Designing a nanobody against a DUF3297 family protein

How does a binder grip a surface where acidic side chains lie among hydrophobic ones? Covering nonpolar groups is favorable, but taking water from a carboxylate is costly unless a charge or hydrogen bond replaces it. This is the problem posed by our target, a DUF3297 family protein from Limnohabitans, whose sequence here may represent a single domain.

Target sequence: MTDTTRPELPDHLSIDPRSPHFVAAIFEHDIGIRFNGKERADVEEYCISEGWIKVPAGKTVDRKGNPLMLKLKGKVEAFYK

Starting nanobody: QVQLVESGGGLVQPGGSLRLSCAASGFALRYHRNYWVRQAPGKGPEWLSHMSPNGKDIKYTDSVKGRFTISRDNAKNTLYLQMNSLKPDDTAVYYCVAQKPMRSDYLYWGQGTQVTVSS

Computed backbone of the complex, before any changes:
């Protein structure tokens, strides 16, 4: 197989496999996210066109044990590492 | 529940071989960067090897390069470390680690498996 082309990074991406924004082919590669010019290590979902990321609110969890998420508005860039 | 469980450790003579296994449940290893890390008594953790999610980018630290081989079976959701030409200095607890995609700050750790290299 000579096809090593990585898919174009989508406008909207989530790491949650149940999300309609989960794209398995993207997660076969290392992904980085930059927010307002700074690389973030805690992004679970982003949307470039709407300008937000979703990140956990520290160690706080909901009743099902899932992390509480914060939606932060700003400039989003996604890149392959 | 998300879990990594290492196995295959034990006592082996210098020059011997062991194969460590790390079975993952609750998530798919092929969407994570995978690592093997060891910690000897009184020392800090040493990050031995890693594999990219697609398995195509593999790195080793100099102390194990040429002797240890990381591999993964996606169908069994299991990571392996083949350890050859073992030395007493390889004595440590060995951990399997998976890094969540986009969450480079979030690491799943196994419980560890003891490897002892002694005559």

All structures and effects on binding described here come from a prediction model, not from experiments. Numbering runs sequentially along each chain and follows no antibody scheme. Each mutant is built from and compared with the template, the best design so far. Our first template is the starting nanobody, which the model cannot place confidently on the target.

What happens with S52A in the binder's CDR2, together with P101E and S104L in CDR3? Result: The mutant is less likely to bind, by the model. Its placement is as uncertain as the template's, so contacts offer no explanation, and we keep the template.

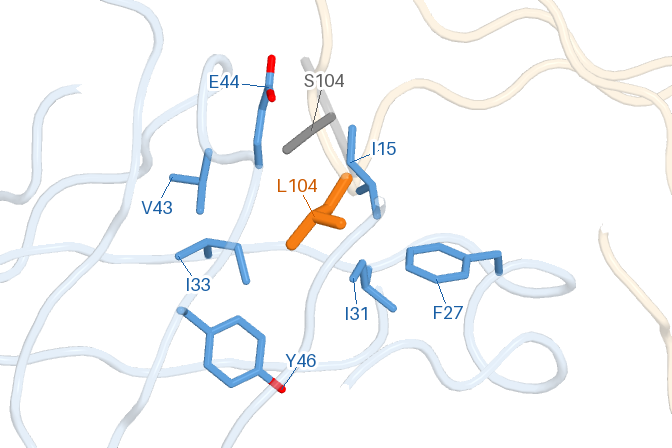
S104L near target F27, I31 and V43, with the old binder laid onto the new pose; old side chains are gray, new ones orange and target residues blue. Throughout, dashed lines are the polar contacts of just the one model drawn; the text goes by what most predictions agree on, which may be fewer bonds.

How about R30H in CDR1, with R103W and D105P in CDR3? Result: This combination is predicted to be deleterious and is dropped. Neither design docks convincingly. Losing two arginines could matter against an acidic surface, but we cannot separate the three substitutions.

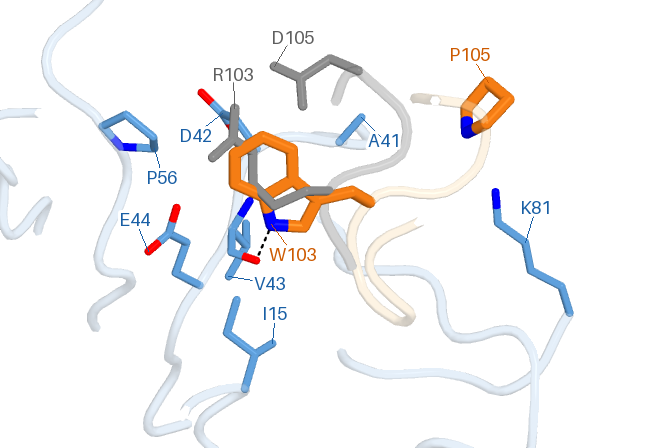
R103W and D105P with target A41, D42, V43 and E44.

What does D105S do alone? Result: It is predicted to be neutral, and the template stays. A pose does emerge, however. Binder S105 rests on target loop residue A41, with a hydrogen bond between their backbones and another to the A41 main chain.

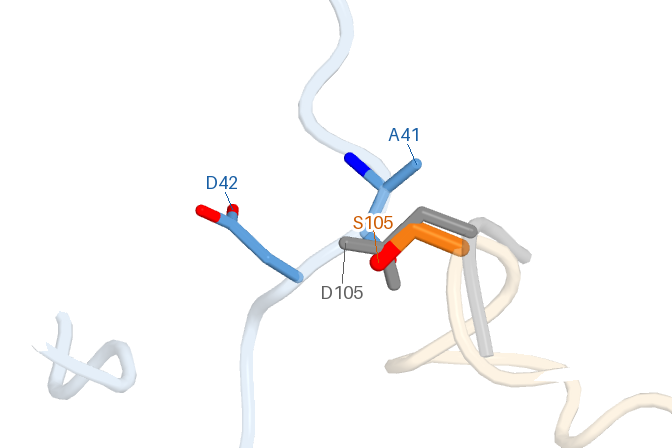
D105S with target A41 and D42.

And D105E, at the same position? Result: The mutant is more likely to bind, by the model, and becomes the template. Where aspartate gave no reliable pose, glutamate makes the backbone hydrogen bond to target A41 and lies against both A41 and D42. The charge is unchanged, so the longer reach may be what helps.

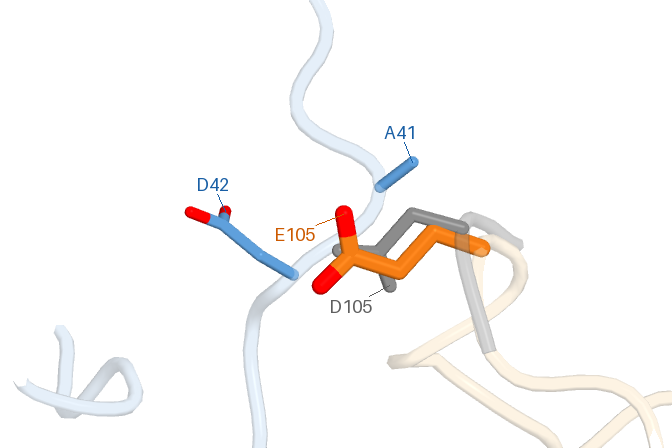
D105E with target A41 and D42.

What follows from P53A in CDR2? Result: The substitution is predicted to be strongly deleterious and is discarded. The proline lies against target E28 and H29, where a helix gives way to a loop; with alanine, the model loses the pose. The ring probably supplies both a contact surface and a constraint on CDR2.

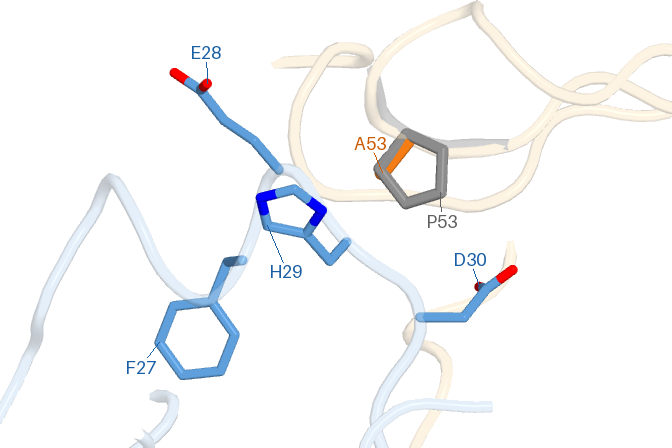
P53A with target E28, H29 and D30, the mutant laid onto the template's pose.

What is the effect of Y31F in CDR1? Result: It is predicted to be beneficial, and we carry it forward. Tyrosine sits on target F22, A24 and F27, and phenylalanine keeps these contacts while adding E28. This largely nonpolar patch may be easier to cover without a hydroxyl that needs a partner.

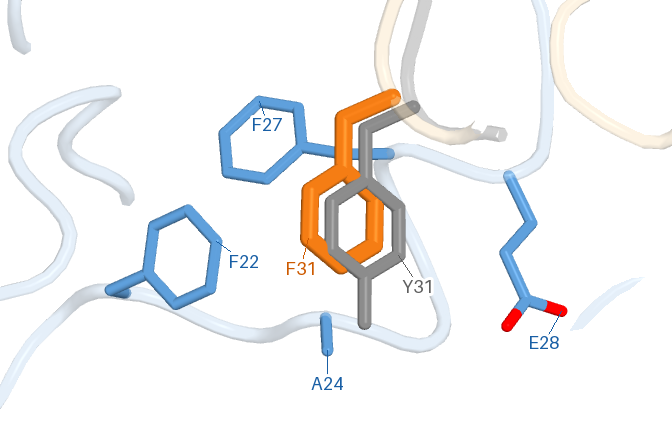
Y31F with target F22, A24, F27 and E28.

How does R103V in CDR3 fare? Result: By the model, this mutant is far less likely to bind, so the template stands. The arginine forms a salt bridge with target E44, touches D42 and P56, and hydrogen-bonds backbone to backbone with V43. Valine leaves no dependable pose, plausibly because it has neither the length nor the charge to engage the acids.

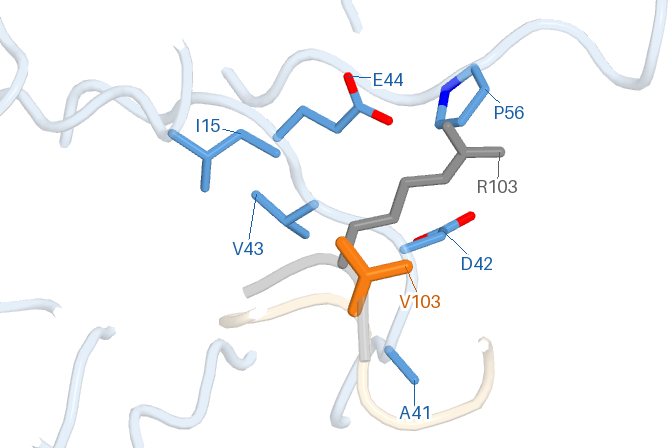
R103V with target D42, V43, E44 and P56.

What if F31M in CDR1 is combined with K100H and P101S in CDR3? Result: The set is predicted to be strongly beneficial and gives us a new template. Binder M31 still covers target F22, A24 and F27, though no longer E28. Where K100 only grazed target I15 and E44, H100 settles against I15 and F27. Like the proline, S101 touches target F27, but it also hydrogen-bonds to the backbone of F27 and pairs main chains with target I31.

Elsewhere, binder R30 gains contact with target E28, and binder R103 with I15. Binder M102 loses target L13, and R103 loses its backbone bond to V43. Fuller engagement around F27 may explain the gain, but this mutant cannot apportion the credit.

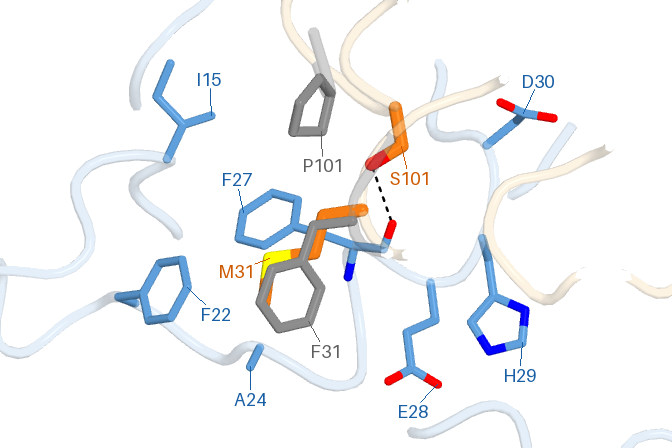
F31M and P101S with target F22, A24, F27 and E28.

What comes of S104F in CDR3? Result: The prediction is strongly deleterious, and serine stays. Both residues make a backbone hydrogen bond with target A41, and phenylalanine adds packing there. These contacts do not explain the loss, although the bulky ring may be hard to accommodate.

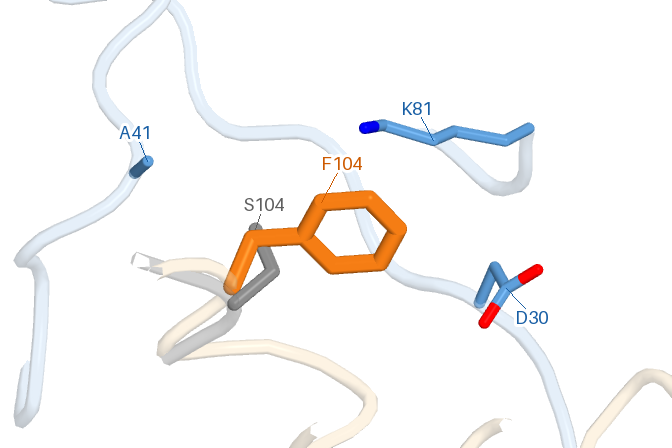
S104F with target D30, A41 and K81.

What about R33V in CDR1? Result: The mutant is much less likely to bind, by the model, and is set aside. The arginine forms a salt bridge with target loop residue D30, and with valine the model cannot settle on a placement. That charge pair appears to help anchor the nanobody.

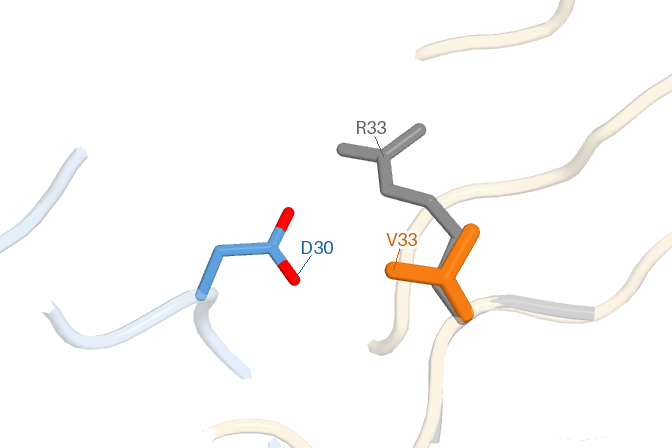
R33V with target D30, the mutant laid onto the template's pose.

How do P53A, H100R and S104T behave together? Result: They are predicted to be strongly deleterious, and none is kept. In the template, P53 covers target E28, H29 and D30, H100 meets I15 and F27, and S104 bonds to the A41 backbone. The mutant has no trustworthy pose. P53A was damaging alone earlier and could suffice here, leaving the other two substitutions unjudged.

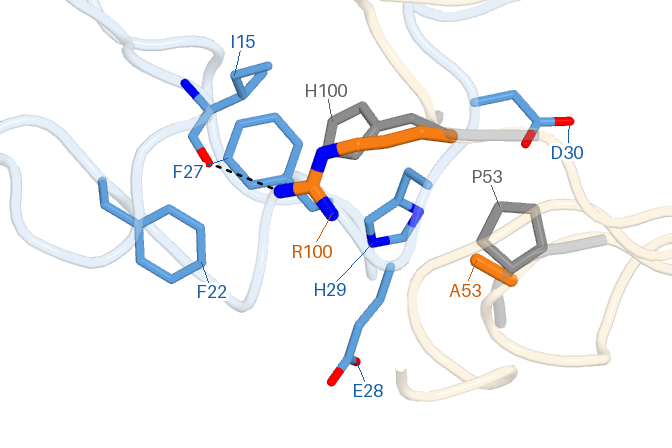
P53A and H100R with target I15, F27, E28, H29 and D30.

What happens when S101P restores the original proline? Result: The reversion is predicted to be deleterious, so we retain serine. Proline keeps the packing on target F27 and the main-chain bond with I31, but loses the hydrogen bond to the F27 backbone. Binder R30 also loses contact with target E28. Serine therefore contributes in its own right, probably because it can donate a hydrogen bond and proline cannot.

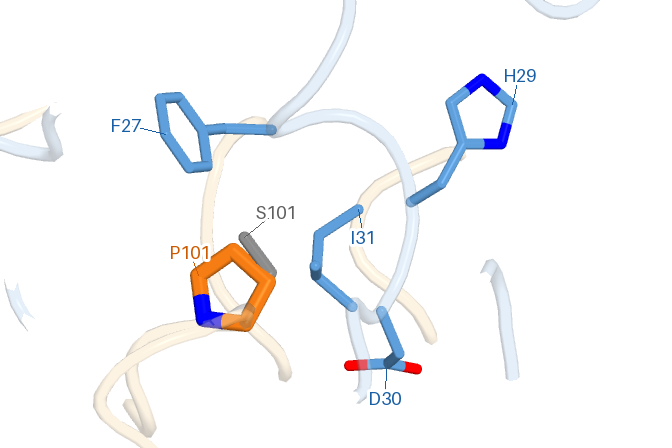
S101P with target F27, H29, D30 and I31.

What does R103N do? Result: By the model, the mutant is far less likely to bind, and arginine remains. Asparagine touches target D42 and E44, hydrogen-bonding to the backbone of the former and to the latter. However, the salt bridge and the I15 contact disappear, and binder S101 no longer packs against target F27. Neutral hydrogen bonds seem a poor replacement for the charge pair.

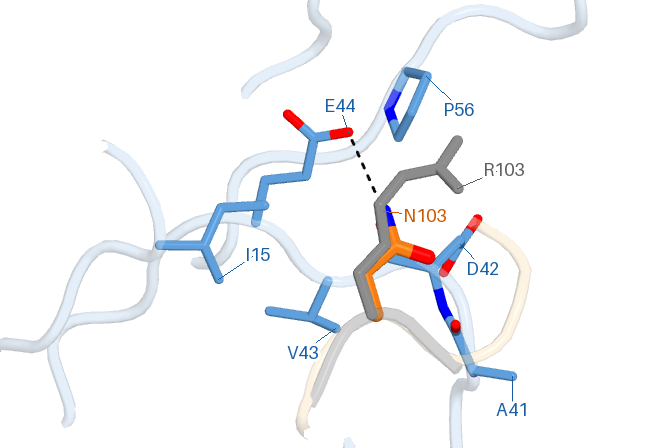
R103N with target I15, D42 and E44.

And R103F? Result: This substitution is predicted to be strongly deleterious and is not adopted. The ring keeps arginine's contacts with target I15, D42 and E44 and adds P56, but cannot form the salt bridge. Binder S101 gains a hydrogen bond to the target H29 backbone, while binder R30 and M102 lose target E28 and V43, respectively. Valine, asparagine and phenylalanine all lack positive charge, which suggests that charge is central at this position.

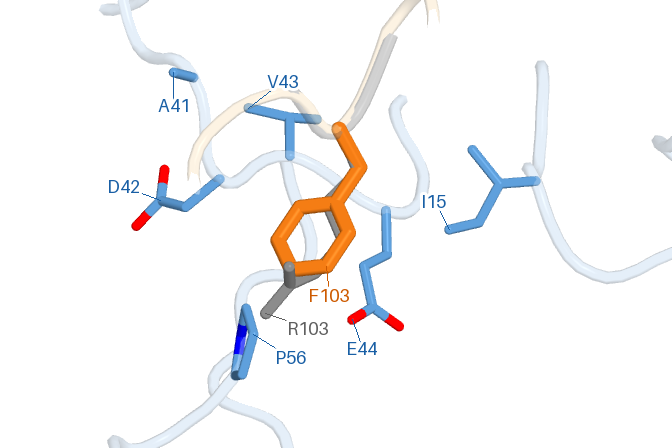
R103F with target I15, D42, E44 and P56.

What does S52A do by itself? Result: It is predicted to be neutral, leaving the template unchanged. Serine only brushes target D30, and alanine makes no lasting contact, so there seems little to lose. Binder R30 parts from target E28 without evident cost.

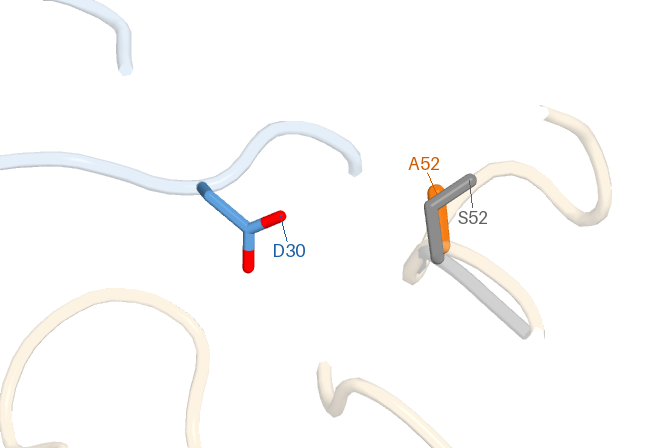
S52A with target D30.

What is the outcome of combining R33I, S101G and E105A? Result: The mutant is much less likely to bind, by the model, and is discarded. The template has R33 paired with target D30, S101 bonded to F27 and I31, and E105 against A41 and D42; the mutant cannot be placed reliably. Alanine removes a negative charge near target D42, but any benefit is hidden. Losing R33 could be enough, as R33V suggests, though no substitution is isolated here.

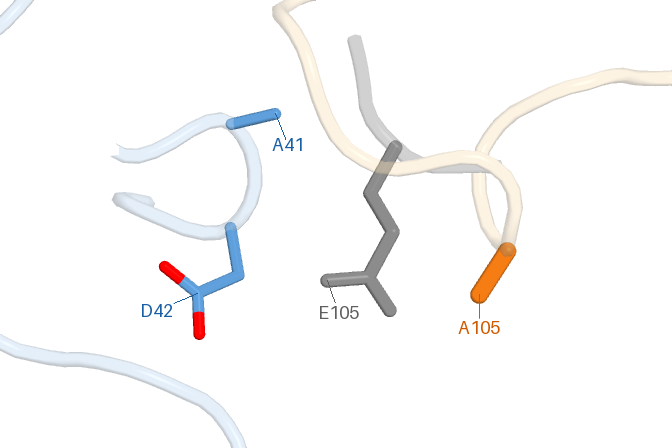
E105A with target A41 and D42, the mutant laid onto the template's pose.

The best design overall carries Y31M, K100H, P101S and D105E relative to the start. It is far more likely to bind than the starting nanobody, by the model, though its predicted interface is only moderately confident.

Final nanobody: QVQLVESGGGLVQPGGSLRLSCAASGFALRMHRNYWVRQAPGKGPEWLSHMSPNGKDIKYTDSVKGRFTISRDNAKNTLYLQMNSLKPDDTAVYYCVAQHSMRSEYLYWGQGTQVTVSS

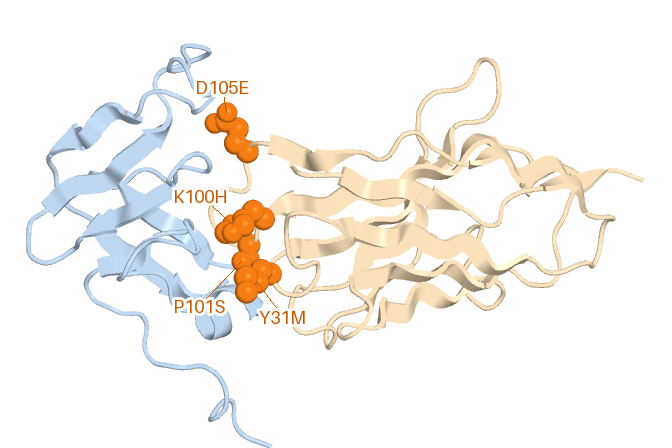
The whole final complex, with the target pale blue, the binder pale orange and side chains that differ from the start as orange spheres.

So what does this target want from a binder? The predictions favor nonpolar cover for its hydrophobic patches. Binder M31 lies on target F22, A24 and F27, and H100 on I15 and F27. Binder M102, never substituted, reaches across target I15, F27, I31, I33, V43, E44 and Y46.

For the acids, the predictions favor arginine at binder positions 33 and 103, paired with target D30 and E44. Binder R30 also forms a salt bridge with target E28, though its importance is less clear. Hydrogen bonds to the target's main chain complete the interface: binder N54 with E28, S101 with F27 and I31, and S104 and E105 with A41. The model prefers proline at 53, serine at 101 and 104, and glutamate at 105 despite the like charge of nearby target D42, while 52 accepts serine or alanine.

The predictions argue against neutral replacements for R33 or R103, alanine at 53, proline at 101 and a bulky ring at 104, even when the new side chain adds contacts.